# Side-chain swaps in a minibinder against the molybdopterin synthase sulfur carrier subunit

This site on the molybdopterin synthase sulfur carrier subunit poses a problem of mixed chemistry. Its strands and loops place hydrophobic side chains beside hydroxyls, charges and exposed backbone, so a binder has to cover the nonpolar surface without leaving polar groups buried and unpaired.

Target sequence: MSSSPGTQVSQHVTVRLFASARAATGVGELRLAVPAGASIADALQQLTAAPGEPLEQVLSRCSFLVNAVSTTDRATKLSDGDVIDVMPPFAGG

Starting minibinder, 89 residues: ELEFKSDDLTMVYDPKTREMTVTFEGKDPYEALKKLVKENGIKALSLKRLPIPSKKGEETVYVLTMELAGERSVLQINEKGDYQFYVLN

Predicted complex (target, then binder):
Amino acid sequence: MSSSPGTQVSQHVTVRLFASARAATGVGELRLAVPAGASIADALQQLTAAPGEPLEQVLSRCSFLVNAVSTTDRATKLSDGDVIDVMPPFAGG
Amino acid sequence: ELEFKSDDLTMVYDPKTREMTVTFEGKDPYEALKKLVKENGIKALSLKRLPIPSKKGEETVYVLTMELAGERSVLQINEKGDYQFYVLN
């Protein structure tokens, strides 16, 4: 089960979480290791909900900035050193 | 305070408090933001229309990423003029 390929290039990205996303994870910023070719979706899967928080529901309504470019496309590929800002929608609805 | 003004849209930014006030009195936030950026020489990094899920299906938000007073900032606004503003630093 533990066989390693031996040539996996890791990248590091920073995820910043605002407003209800910050509340849902309990943190405002995380540095994550992601494989080469990882997407926003892959980075979001590494986030952990704070106890009792509906992280998946909160994230489902968020938009993202990748280095100042906004998107809702979670398939957007990441590069080493990218900063992803997780922005919840307006209050209410 | 910095004031950026066009026909349908006014933004007032206080770099000391990092607070933004926005007044929008038009129908097309994208064109209003584009005009405001051009007329006021704002250093815009990105302007996008984004579909965001809502209970009624889908809502369009308009996202301007810009540099204000040397700091990267983002404004999200909808067609009703509701907005959120963040300094990203």

None of these binders has been made or assayed, and all structures and outcomes are computed predictions.

The binder meets the target mainly through strands 4 to 7 and a terminal loop. Each variant is compared with the parent, meaning the best design at that point. All swaps are in the binder, and target residues are labelled as such.

## The terminal loop and the sheet beside it

Y83W/L88D is predicted to be severely damaging. In the parent, Y83 only grazes target F90, whereas L88 rests against target F18 and L65 and hydrogen-bonds through its backbone to target R16. The variant has no reliable modelled placement. A carboxylate on that hydrophobic patch is a plausible cause, although the two swaps are not separated.

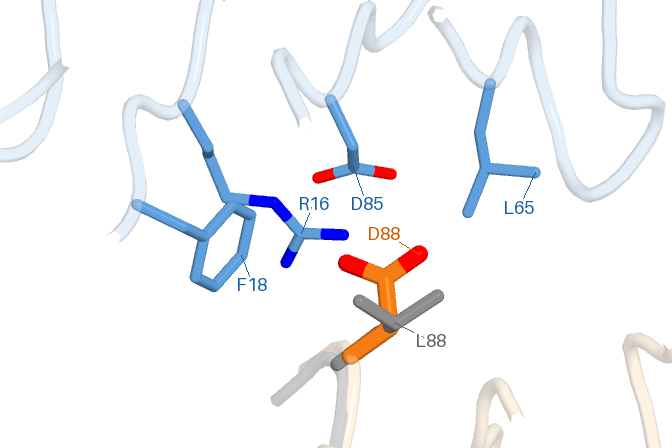
L88D, laid onto the parent's pose, with the old side chain gray, the new one orange, and target R16, F18, L65 and D85 blue. Here and below, any dashes link polar atoms that lie close in one sampled model; the text goes by what most predictions agree on, which may be fewer bonds.

E59F/I77M is predicted to be tolerated, with no clear gain. Both original residues lie at the fringe of target F90. M77 stays there, while F59 settles against target G92. Elsewhere, T65 reaches target L65, but V74 loses target M87 and Q76 its hydrogen bond to target S63. These changes may offset one another, and the parent is kept.

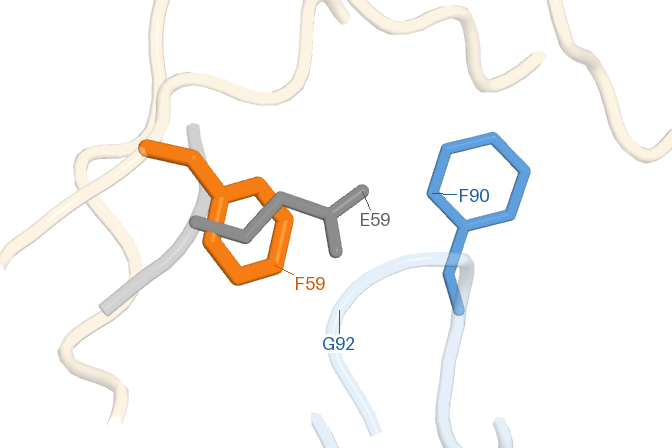
E59F with target F90 and G92.

N89A comes out level in the prediction. Asparagine and alanine both merely brush target R16, suggesting that this terminal side chain contributes little. L88 adds a contact with target D85, but the swap is not carried forward.

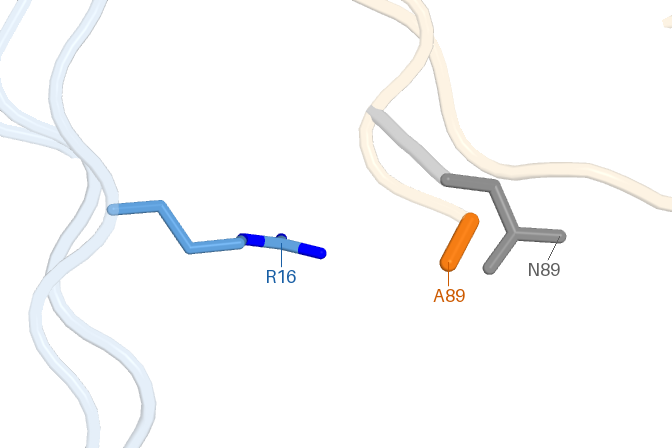
N89A beside target R16.

D82S/L88Y comes out far behind in the prediction. D82 has only a marginal contact with target F90, so suspicion falls on replacing the leucine that covers target F18 and L65. Tyrosine may be too bulky there, but the modelled complex is too uncertain to show new contacts.

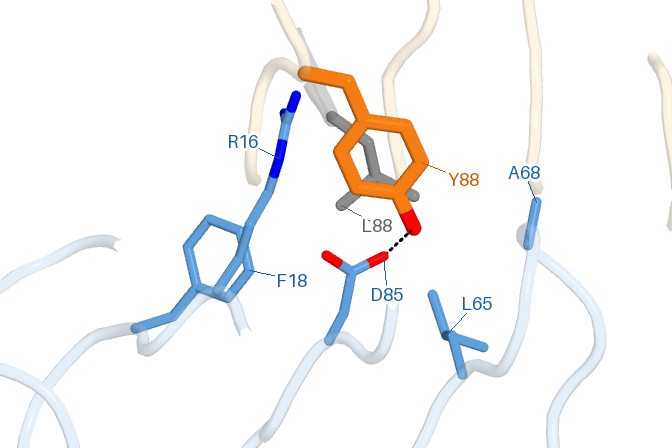
L88Y with target R16, F18, L65, A68 and D85.

## The strands facing target A68 to T72

V63T is predicted to be advantageous, and the variant becomes the parent. Threonine lies against target S70 just as valine does. It keeps the branched shape while adding a hydroxyl, which may better suit a polar neighbour, although no hydrogen bond to that serine appears. Farther away, Q84 gains a hydrogen bond to the backbone of target P88, so the benefit could be partly indirect.

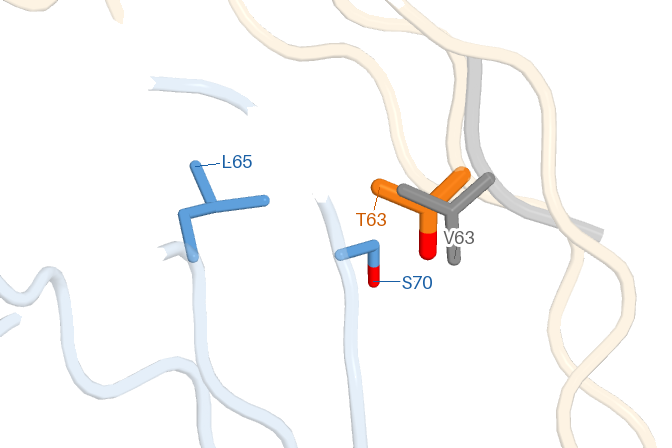
V63T with target L65 and S70.

L45I/P51I comes out ahead in the prediction, and both swaps are carried forward. L45 makes only glancing contact with target A68 in this parent, while I45 sits against it. P51 has no persistent target contact, and I51 just reaches target T72. Isoleucine suits β-strands and restores the backbone NH that proline lacks, so a steadier strand 4 is one possible explanation. Neither swap can be credited alone.

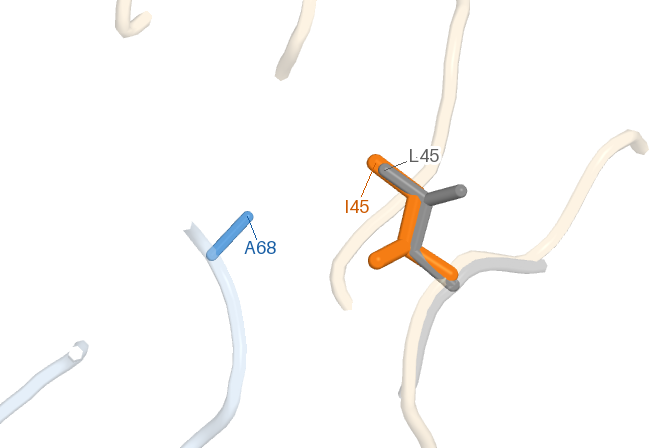
L45I beside target A68.

## Across the sheet, from target F90 to S70

Q84F is predicted to be harmful. On strand 7, glutamine both touches target F90 and hydrogen-bonds to the backbone of target P88. Phenylalanine contacts target M87 and F90 but cannot make that bond, and L88 also slips off target F18. The added nonpolar contact apparently fails to repay these losses.

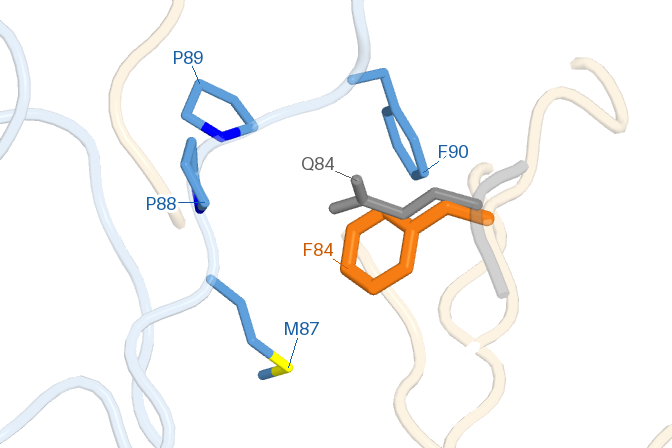
Q84F with target M87, P88, P89 and F90.

The prediction puts T65Y/V87T far behind. T65 fits against target L65 and A68 and hydrogen-bonds to the latter's backbone, while V87 only skims target F18. No dependable complex emerges for the variant. Tyrosine probably cannot reproduce threonine's short-range fit, though V87T may share the blame.

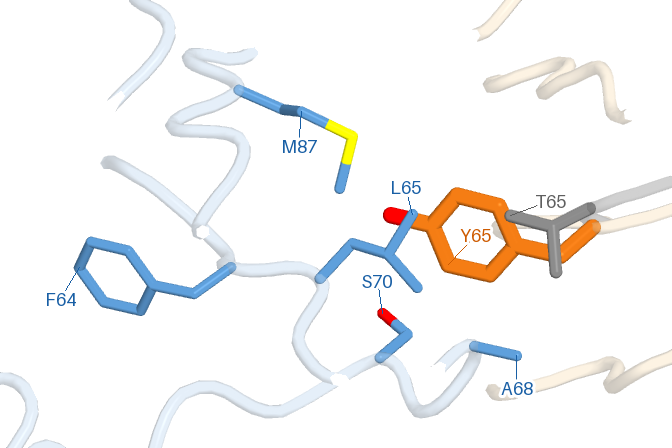
T65Y with target F64, L65, A68, S70 and M87.

K48Q/S54D is predicted to be damaging. K48 lightly touches target V69 and S70, whereas Q48 hydrogen-bonds to the backbone and side chain of target S70. D54 gives up serine's faint contact with target R61. Other contacts form, but L50 leaves target T72, K55 no longer lies against target R61, and T65 leaves target L65. This mixed picture does not clearly explain the outcome.

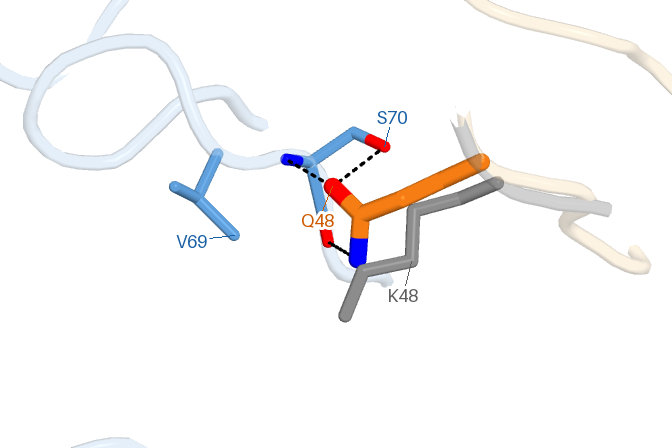
K48Q with target V69 and S70.

## Strand 7 and the binder's loops

Y86R/L88F is predicted to be very harmful. Y86 spans target F18 and M87, but arginine retains only the first. F88 leans on target R16 and L65, lacking both leucine's contact with target F18 and the backbone hydrogen bond to target R16. Both swaps disturb the same hydrophobic patch, and either could account for the loss.

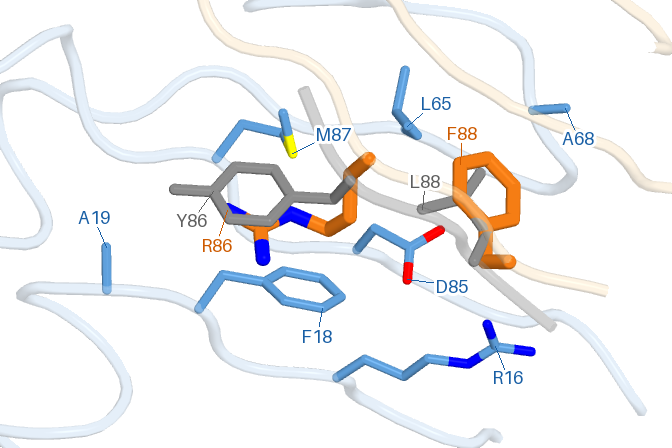
Y86R and L88F with target R16, F18, L65 and M87 among the residues drawn.

Q84G comes out far behind in the prediction. Glycine loses the hydrogen bond to the backbone of target P88 and only grazes target F90, A91 and G92, while V74 parts from target M87. Glycine may also loosen the strand. Together with the smaller penalty for phenylalanine, this suggests that glutamine's packing and its hydrogen bond both matter.

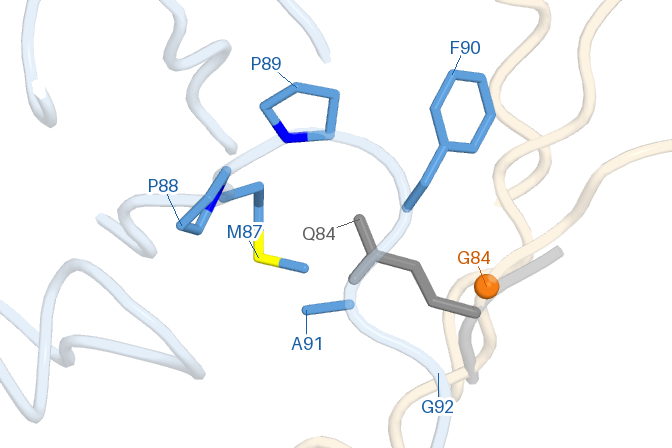
Q84G with the target stretch from M87 to G92.

For D82W/L88E, the predicted effect is severely damaging. In this parent, D82 lies against target F90 and L88 still covers target F18 and L65. The variant cannot be placed with confidence. Charge at position 88 is again a likely problem, although the bulky tryptophan may contribute.

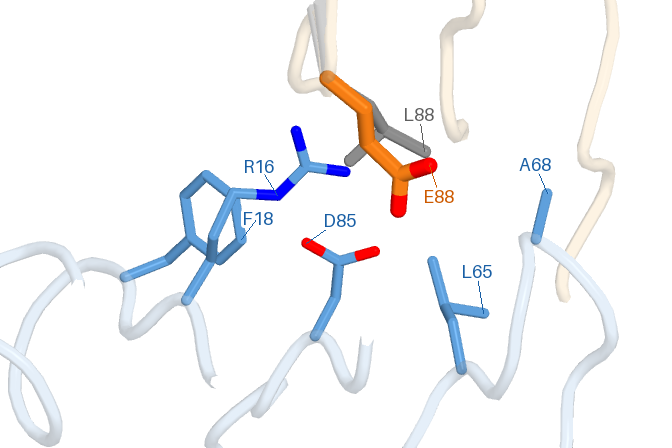
L88E, laid onto the parent's pose, with target R16, F18, L65, A68 and D85.

L50Y/K55D falls behind in the prediction. L50 contacts target T71 and T72; tyrosine keeps the latter and hydrogen-bonds to target S70. K55 lies against target R61 and G93, close to the arginine's like charge, and aspartate trades those contacts for a salt bridge with target R61. The new interactions look favorable and do not explain the result, though exposed polar pairs often gain little over contact with water.

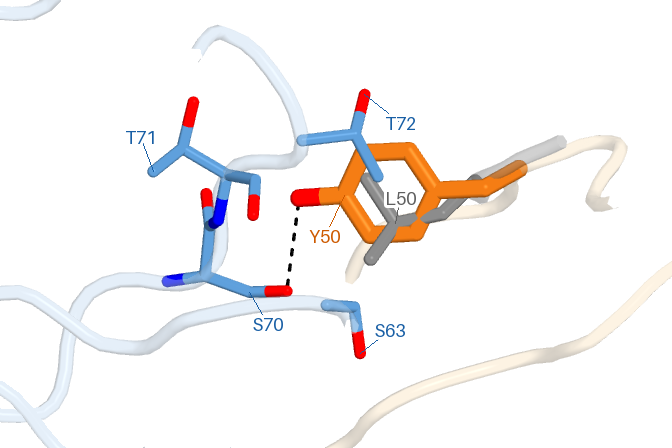
L50Y with target S63, S70, T71 and T72.

L88Q on its own is predicted to be highly damaging. Glutamine finds a hydrogen bond to target D85, but the packing against target F18 and L65 and the backbone bond to target R16 disappear. This isolates position 88 and supports the inference that losing leucine also hurts the earlier paired variants.

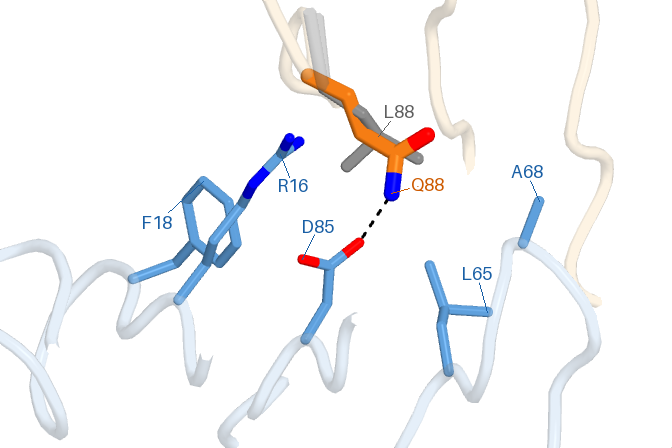
L88Q with target R16, F18, L65, A68 and D85.

K55G/D82E is predicted to be harmless but brings no advantage, so the parent stays. Glycine removes lysine's contacts with target R61 and G93 along with the nearby like charge, effects that may cancel. E82 rests on target F90 much as aspartate does.

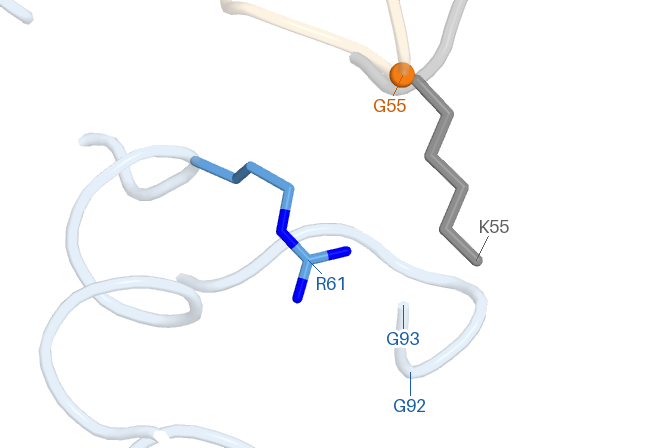
K55G with target R61, G92 and G93.

## Strand 4 opposite target V69 and S70

S46D comes out far ahead in the prediction and is carried into the parent. Serine only skirts target A68, V69 and S70. Aspartate lies against target V69 and hydrogen-bonds to both the backbone and side chain of target S70, plausibly because its carboxylate can accept bonds from an NH and a hydroxyl together. K48 also gains a bond to the backbone of target S70, and V61 meets target F90.

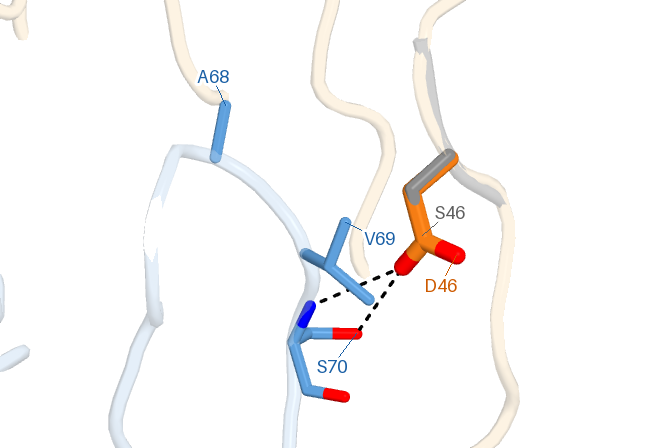
S46D with target A68, V69 and S70.

D46L is predicted to be strongly harmful. Leucine touches target V69 and S70 but forfeits aspartate's hydrogen bonds. Since the two side chains branch alike, the result points to polar chemistry as the reason aspartate suits this position.

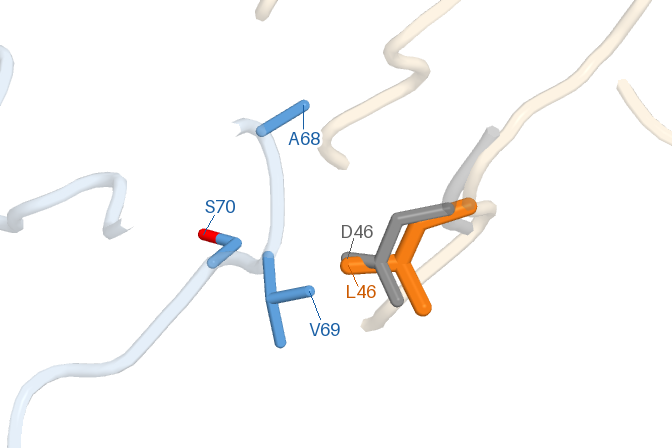
D46L with target A68, V69 and S70.

D46F also lands far behind in the prediction. The ring covers target V69 and S70 without replacing the hydrogen bonds. K48 loses its bond to target S70 as well, and L50 leaves target T71 and T72. A larger nonpolar surface appears to be no substitute for pairing with the serine.

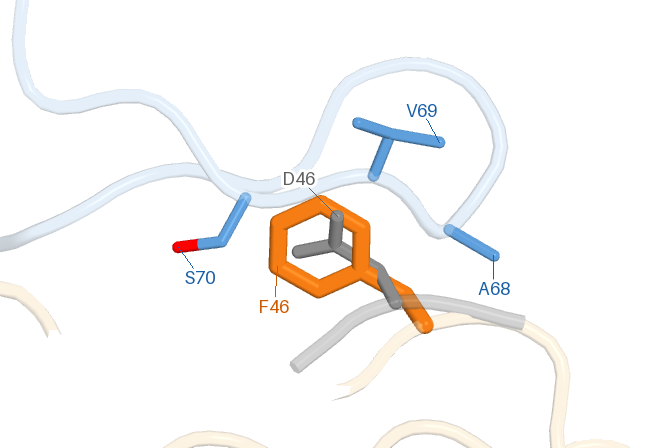
D46F with target A68, V69 and S70.

## The whole interface

The best design overall carries L45I/S46D/P51I/V63T. It comes out far ahead of the starting design in the prediction, and its interface is modelled with confidence.

Final sequence: ELEFKSDDLTMVYDPKTREMTVTFEGKDPYEALKKLVKENGIKAIDLKRLIIPSKKGEETVYTLTMELAGERSVLQINEKGDYQFYVLN

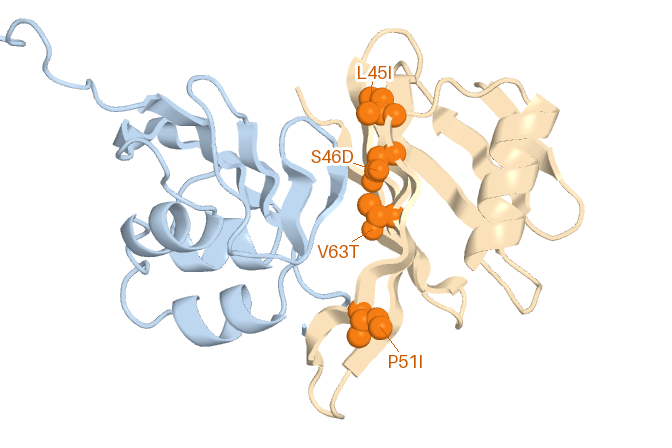
The final complex, with the target pale blue, the binder pale orange and the side chains that differ from the start as orange spheres.

Over the hydrophobic patch of target F18, L65 and M87, the predictions favor nonpolar cover from V74, Y86 and L88. The evidence is strongest for leucine at 88, whose backbone also bonds to target R16. Every variant with an acidic, amide or aromatic residue there falls far behind, although only glutamine is examined alone. Target F90 is surrounded by V61, Q76, N78, D82 and Q84, and position 84 does best with a glutamine that both packs and bonds to the target backbone.

Along target A68 to S70, the predictions favor compact polar side chains: aspartate at 46 above all, threonine at 63 and, less certainly, threonine at 65. Isoleucines at 45 and 51 are favored as a pair, while positions 55, 59, 77, 82 and 89 tolerate at least some change. The swaps to avoid are those that put a hydrophobic residue at 46, remove the side chain at 84, or trade the leucine's packing at 88 for a new polar contact.